# Designing a minibinder for ribosomal protein S16

Target, eukaryotic 40S ribosomal protein S16: MSQGQELEQVQCFGRKKTAVAVTYCKRGRGLIKINGCPIELVEPEILRFKAFEPILLLGKSRFAGVDMRIRVKGGGHTSQIYAIRQSIAKALVAFYQKYVDEQSKKEIKDILVRYDRTLLVADPRRCEPKKFGGRGARARFQKSYR

Starting minibinder, 70 residues: PPFDYAAIRGAISGDELLDVLEAQIEETGELLSERAVDILMNAYAKGLDDPEERKEAIEEFEEALEEEEQ

In silico complex, binder last:
């Protein structure tokens, strides 16, 4: 039932627009599932590599000691994939912070931020208060590439 | 009680609510149950910009947390 024995586990959220993902990460053997389906089968296939980015960047060996169960809701397919990748990245960082060591955590955090900081932090453009400059996206929309 | 409900009720957006909860989960080591996660995810997916809908979602979420403590 609840908490007689402490398990090595963390829970983190990823989000993009209205999409939200929750990753439950515990000590394990490298299983990663999204809504009950292995991450290798996530749809759409053209975005599958985007969901894999934390694993590709950090290597399977860093994930071999954990199991991750991910739930995702809201938004469209692209937003969900971005929420998933963020939640995976945040969960591994949190797991290493709490149950491994600070140096290893700093290493993986640096790799992720150097590649794309939105792996760990919500995209500020979506959350930007739109009071500065324009009256709405349409009023300033322009294709700038010739 | 493992969670600071005043901070949860004080959130002014869905993003702030998730940030507050994530910080408290990390600090306390207590995880959300499947039911609490369902309530939170469903509310976030619908959008939590409306203060009344946010308040109702938080109340339902807190009821789930309190039931788990029993």
């Amino acid at each position: 039932m609840s908490q007689g024995q402490e398990l090595e586990q963390v829970q983190c959220f990823g989000r993009k627009k209205t999409a939200v993902a929750v990753t439950y990460c515990k000590r394990g053997r490298g299983l990663i599932k999204i809504n009950g389906c292995p991450i290798e089968l996530v749809e759409p296939e053209i975005l599958r590599f985007k969901a894999f980015e934390p694993i590709l960047l950090l290597g399977k060996s860093r994930f071999a000691g954990v199991d991750m169960r991910i739930r995702v809701k809201g938004g469209g397919h692209t937003s969900q994939i971005y929420a998933i990748r963020q939640s995976i990245a945040k969960a591994l960082v949190a797991f290493y912070q709490k149950y491994v060591d600070e140096q290893s955590k700093k290493e993986i955090k640096d790799i992720l931020v150097r590649y794309d900081r939105t792996l760990l932090v919500a995209d500020p453009r979506r959350c930007e208060p739109k009071k500065f400059g324009g009256r709405g996206a349409r009023a300033r929309f322009q294709k700038s590439y010739r | 009680p493992p969670f600071d409900y005043a901070a949860i009720r004080g959130a002014i957006s869905g993003d702030e609510l998730l940030d507050v909860l994530e910080a408290q989960i990390e600090e306390t080591g207590e995880l959300l149950s499947e039911r609490a996660v369902d309530i939170l995810m469903n509310a976030y997916a619908k959008g939590l910009d409306d203060p009344e809908e946010r308040k109702e979602a938080i109340e339902e979420f807190e009821e789930a947390l309190e039931e788990e403590e029993q």

The site centres on target strands carrying F13, V20 and V22, bordered by basic R15, R69, R71, K73 and K90. The binder meets it with helices 2 and 3 and their connecting loop.

All structures here, and every gain, loss or tie, are computed rather than measured. Each variant changes the binder and is compared with the reference, the best design so far, which stays in place unless a replacement is stated.

## The two interface helices

Problem: What follows from L18K and D19E in helix 2?

Solution: The modelled interface deteriorates. L18 packed against target F13 and R15, whereas K18 leaves F13 and brings a positive charge beside R15. E19 loses the salt bridge D19 made with that arginine, and the pose shifts. Repulsion and lost pairing may both contribute.

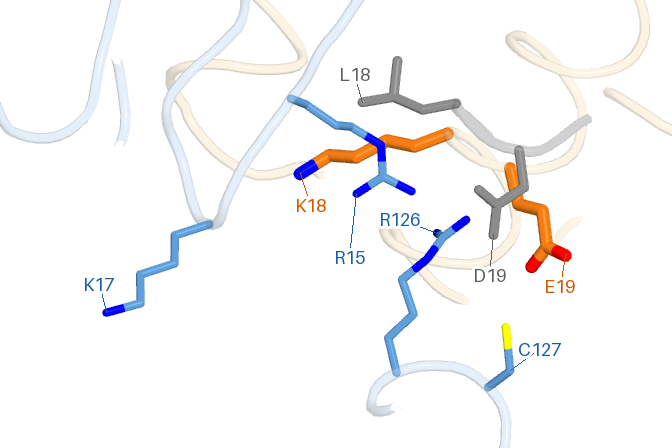
L18K and D19E near target R15, K17 and R126, with the old binder overlaid on the new pose, old side chains gray, new ones orange and target residues blue. Here and below, any dashes link polar atoms that lie close in one sampled model; the description keeps to bonds found in a majority of the models.

Problem: How do E26Q in helix 2 and E34W in helix 3 fare?

Solution: The modelled interface holds level. Position 34 trades a salt bridge with target R69 for packing against R71. Q26 adds a backbone hydrogen bond with target K98, and binder D38 pairs with target K73, perhaps compensating.

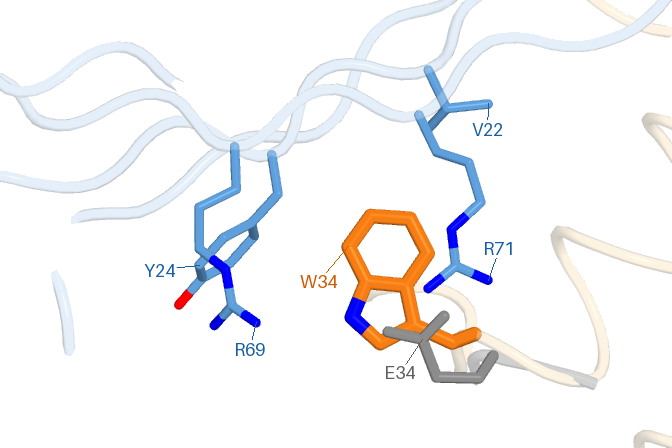
E34W near target V22, Y24, R69 and R71, with the old binder overlaid on the new pose.

Problem: What about E22W and Y44W, one in each helix?

Solution: Predicted binding is about the same. W22 still touches target F13 but gives up E22's hydrogen bond to its backbone and salt bridge to K90. Binder E26 takes over K90, which may cushion the loss. Y44 lay against target R15, T18, A19 and V20 and hydrogen-bonded to K17's backbone; W44 keeps only V20.

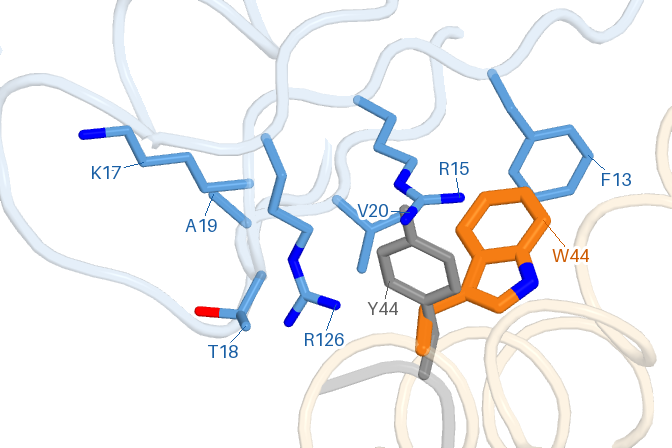
Y44W with target R15, K17, T18, A19 and V20.

Problem: How does helix 2 respond to L18M and E22D?

Solution: The modelled interface neither improves nor deteriorates. Both positions lose contact with target F13, but M18 still packs against R15 and the shorter D22 still reaches K90. Preserving hydrophobic character and charge may suffice.

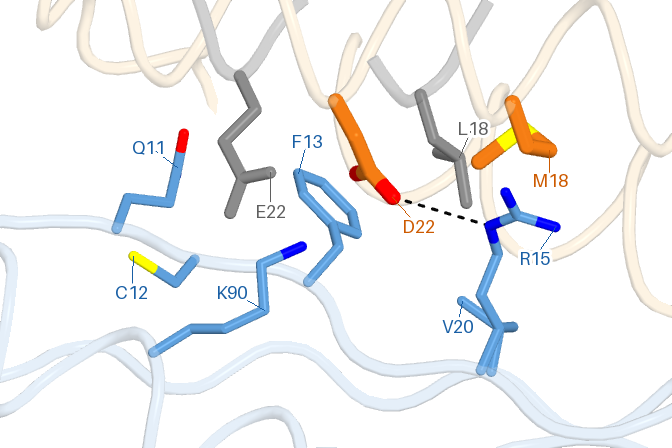
E22D and L18M with target F13, R15 and K90.

## The periphery, the connecting loop and their neighbours

Problem: What do K55R and A57V in helix 4 do?

Solution: Expected binding is essentially unchanged. Neither position holds a steady target contact before or after, although a few contacts rearrange elsewhere.

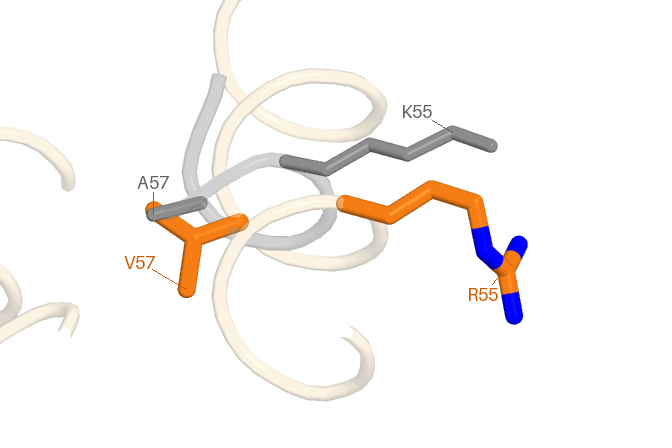
K55R and A57V, with no target residue close enough to draw.

Problem: What results from I12E, in a loop, with E34D?

Solution: The modelled interface improves, and this variant becomes the reference. The shorter acid at 34 moves its salt bridge from target R69 to R71. Position 12 makes no steady target contact either way, though added negative charge might suit this basic site. The two effects cannot be separated.

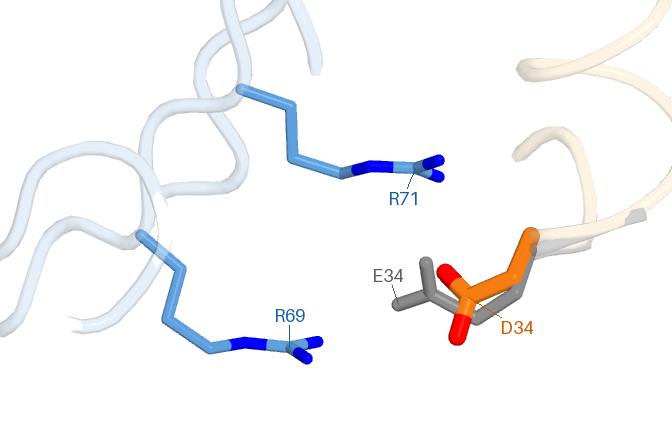
E34D with target R69 and R71.

Problem: How do L31P in the connecting loop and N42D in helix 3 compare?

Solution: The predictions show a tie. Proline keeps leucine's packing against target Q9, Q11 and Y24 but loses V10. D42 turns a hydrogen bond with target K73 into a salt bridge, so a loss and a gain may cancel.

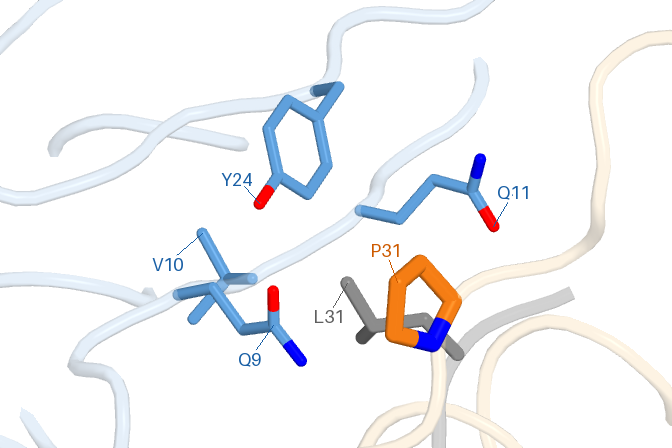
L31P with target Q9, V10, Q11 and Y24.

Problem: What happens with E22R and the loop change L32Y?

Solution: This variant is expected to be a much weaker binder. It cannot be placed reliably on the target, so its contacts are unknown. Arginine replaces the acid paired with target K90, making repulsion plausible. Tyrosine may also fit poorly where L32 packed against target Q11 and F13.

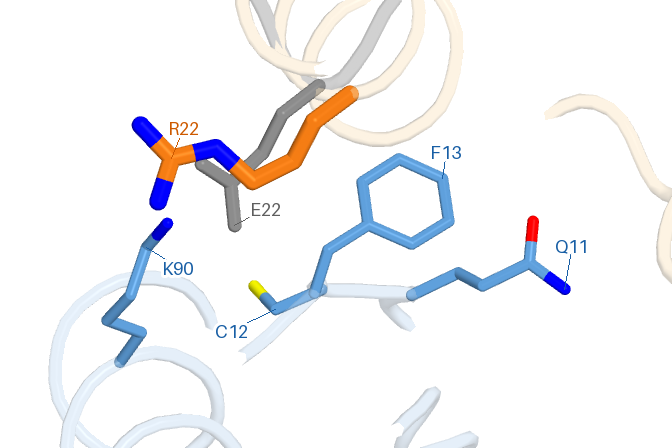
E22R near target C12, F13 and K90, with the variant overlaid on the earlier design's pose.

Problem: What is the effect of E30V in the loop and V37A in helix 3?

Solution: A stronger binder is predicted, and it becomes the reference. The contacts do not explain why. Position 30 has no steady partner, and A37 gives up valine's packing against target V22, merely grazing Q11 and R71. Binder I25 and L40 also lose contact with target F13.

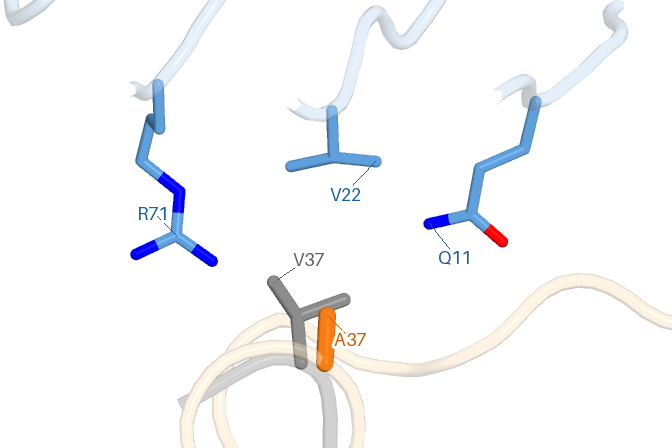
V37A with target Q11, V22 and R71.

## The far end of helix 3

Problem: How does E26L combine with Y44R?

Solution: The pair is expected to weaken binding. L26 gains packing and a backbone hydrogen bond with target K98. R44 keeps contact with target R15, V20 and K17's backbone but loses T18 and A19. A positive charge may be unwelcome beside R15 and K17.

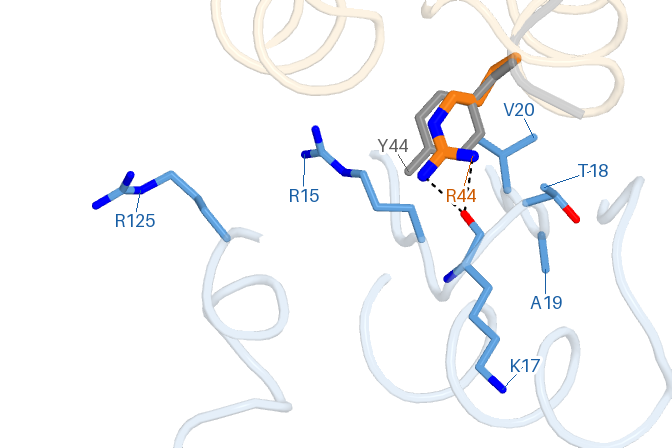
Y44R with target R15, K17, T18, A19 and V20.

Problem: And L31K with Y44L?

Solution: The modelled interface deteriorates sharply. K31 keeps target Q9 but loses V10 and Q11, L44 touches only V20, and binder D19 loses its salt bridge to target R15. The tolerated W44 also touched only V20, so the difference may lie in the missing aromatic ring, or in K31.

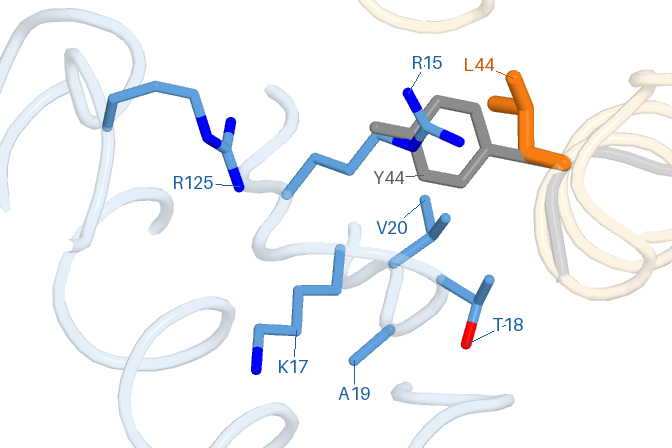
Y44L with target R15, K17, T18, A19 and V20.

Problem: What comes of N42T and, just past the helix, G47R?

Solution: A weaker binder is expected. T42 keeps the hydrogen bond to target K73 but loses asparagine's packing against it, while R47 newly touches target T18. Possible costs include added positive charge and the loss of a flexible loop glycine.

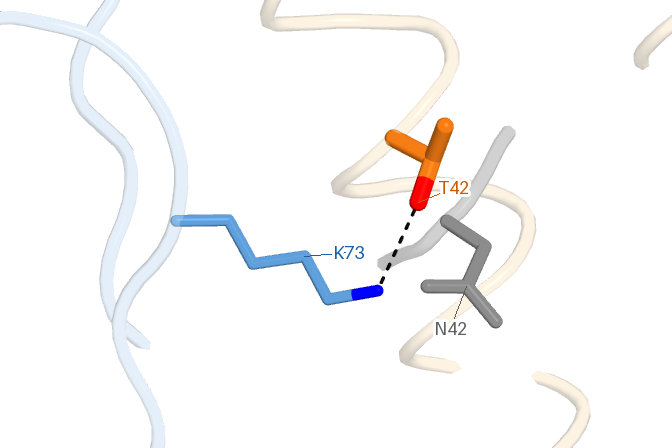
N42T with target K73.

Problem: How do Y44D and the loop change L48E perform?

Solution: Predicted binding is far weaker. D44 forms a salt bridge with target R15 and touches V20, but loses T18, A19 and K17's backbone. Position 48 has no steady target contact in either form. Charge pairing seems a poor substitute for the ring, though E48 could also disturb the binder itself.

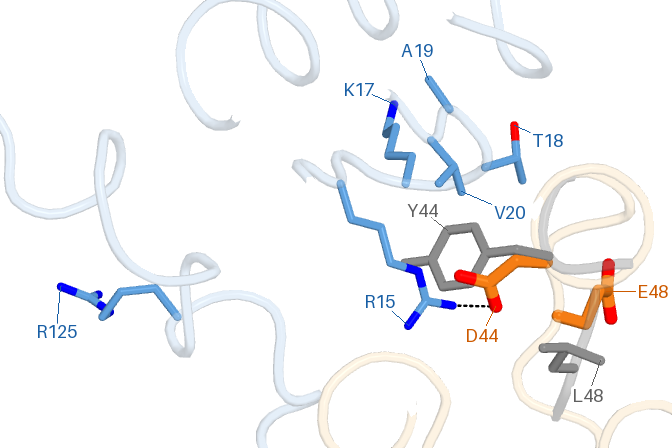
Y44D and L48E near target R15, K17, T18, A19 and V20.

## Around target F13, Q11 and K73

Problem: What follows when L18Y accompanies N42D?

Solution: The modelled interface deteriorates greatly. Y18 adds target V20 to leucine's contacts with F13 and R15, and D42 pairs with K73, but binder E22 loses its hydrogen bond to target F13's backbone. Since N42D appeared earlier in a neutral variant, crowding by tyrosine is the likelier cause.

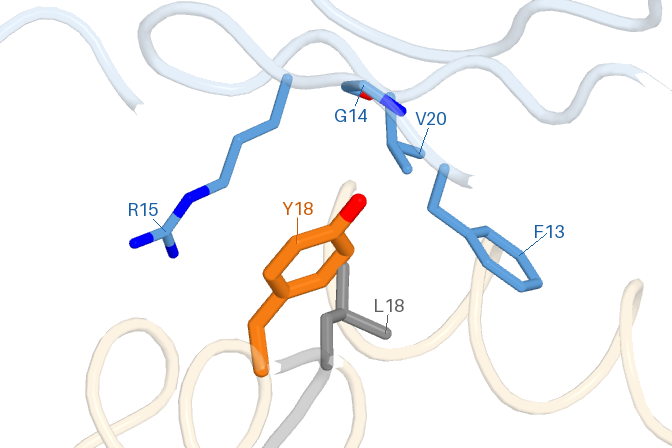
L18Y with target F13, G14, R15 and V20.

Problem: What do D19G and E22N do to helix 2?

Solution: A much weaker binder is predicted. The salt bridges to target R15 and K90 made by these positions both vanish, although N22 keeps the hydrogen bond to F13's backbone. Lost charge is a likely cause, and glycine may also destabilize the helix.

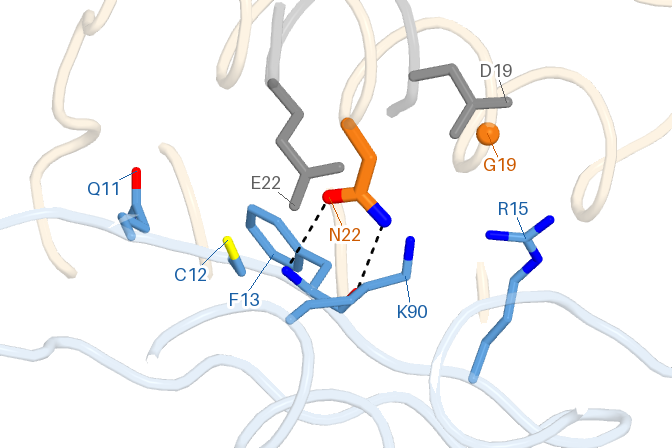
E22N and D19G with target F13, R15 and K90.

Problem: How does L32Y fare with A37V, which restores the original valine?

Solution: The modelled interface deteriorates. Y32 keeps the backbone hydrogen bond with target Q11 but no longer packs against it. V37 regains target V22, while binder Y44 loses target A19 and K17's backbone. The added bulk may seat the binder less well, though neither change is isolated.

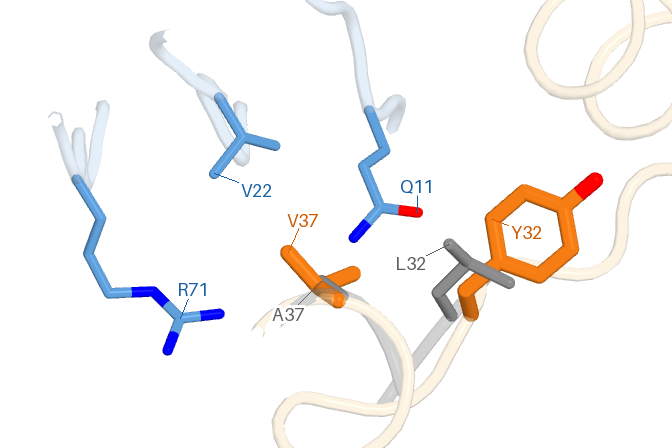
L32Y and A37V near target Q11, V22 and R71, with the old binder overlaid on the new pose.

Problem: What about F3W, near the N terminus, with N42D?

Solution: This variant is expected to be a stronger binder and becomes the reference. D42 again replaces a hydrogen bond to target K73 with a salt bridge, and binder I25 and L32 regain target F13. Position 3 has no steady target contact, so any effect of tryptophan is probably indirect. Given N42D's mixed history, the credit belongs to the pair.

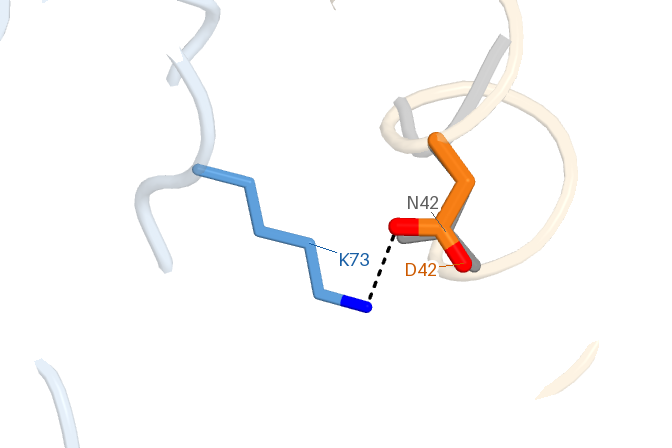
N42D with target K73.

## The whole interface

The best design carries F3W, I12E, E30V, E34D, V37A and N42D. Its pose is confidently modelled, and it is expected to be a far stronger binder than the start.

Final sequence: PPWDYAAIRGAESGDELLDVLEAQIEETGVLLSDRAADILMDAYAKGLDDPEERKEAIEEFEEALEEEEQ

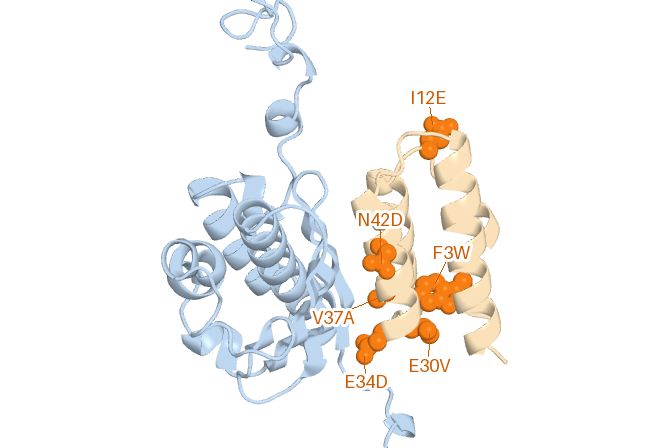
The final complex, with the target pale blue, the binder pale orange and side chains differing from the start as orange spheres.

The predictions favor a hydrophobic centre ringed by acids. Binder L18, L21, I25, L32 and L40 surround target F13, M41 covers V20 and V22, and L31 rests on Q9 and Q11. Position 44 appears to need an aromatic ring against target V20, while the best design has a small side chain at 37.

Among the acids, binder D15 and D19 pair with target R15, E22 with K90, D34 with R69 and R71, D38 with R71 and K73, and D42 with K73.

Because changes came in pairs, individual preferences remain inferences. The predictions argue against positive charge at binder positions 18, 22, 31 and 44, tyrosine at 18 or 32, a non-aromatic residue at 44, and removing the acids at 19 and 22 together.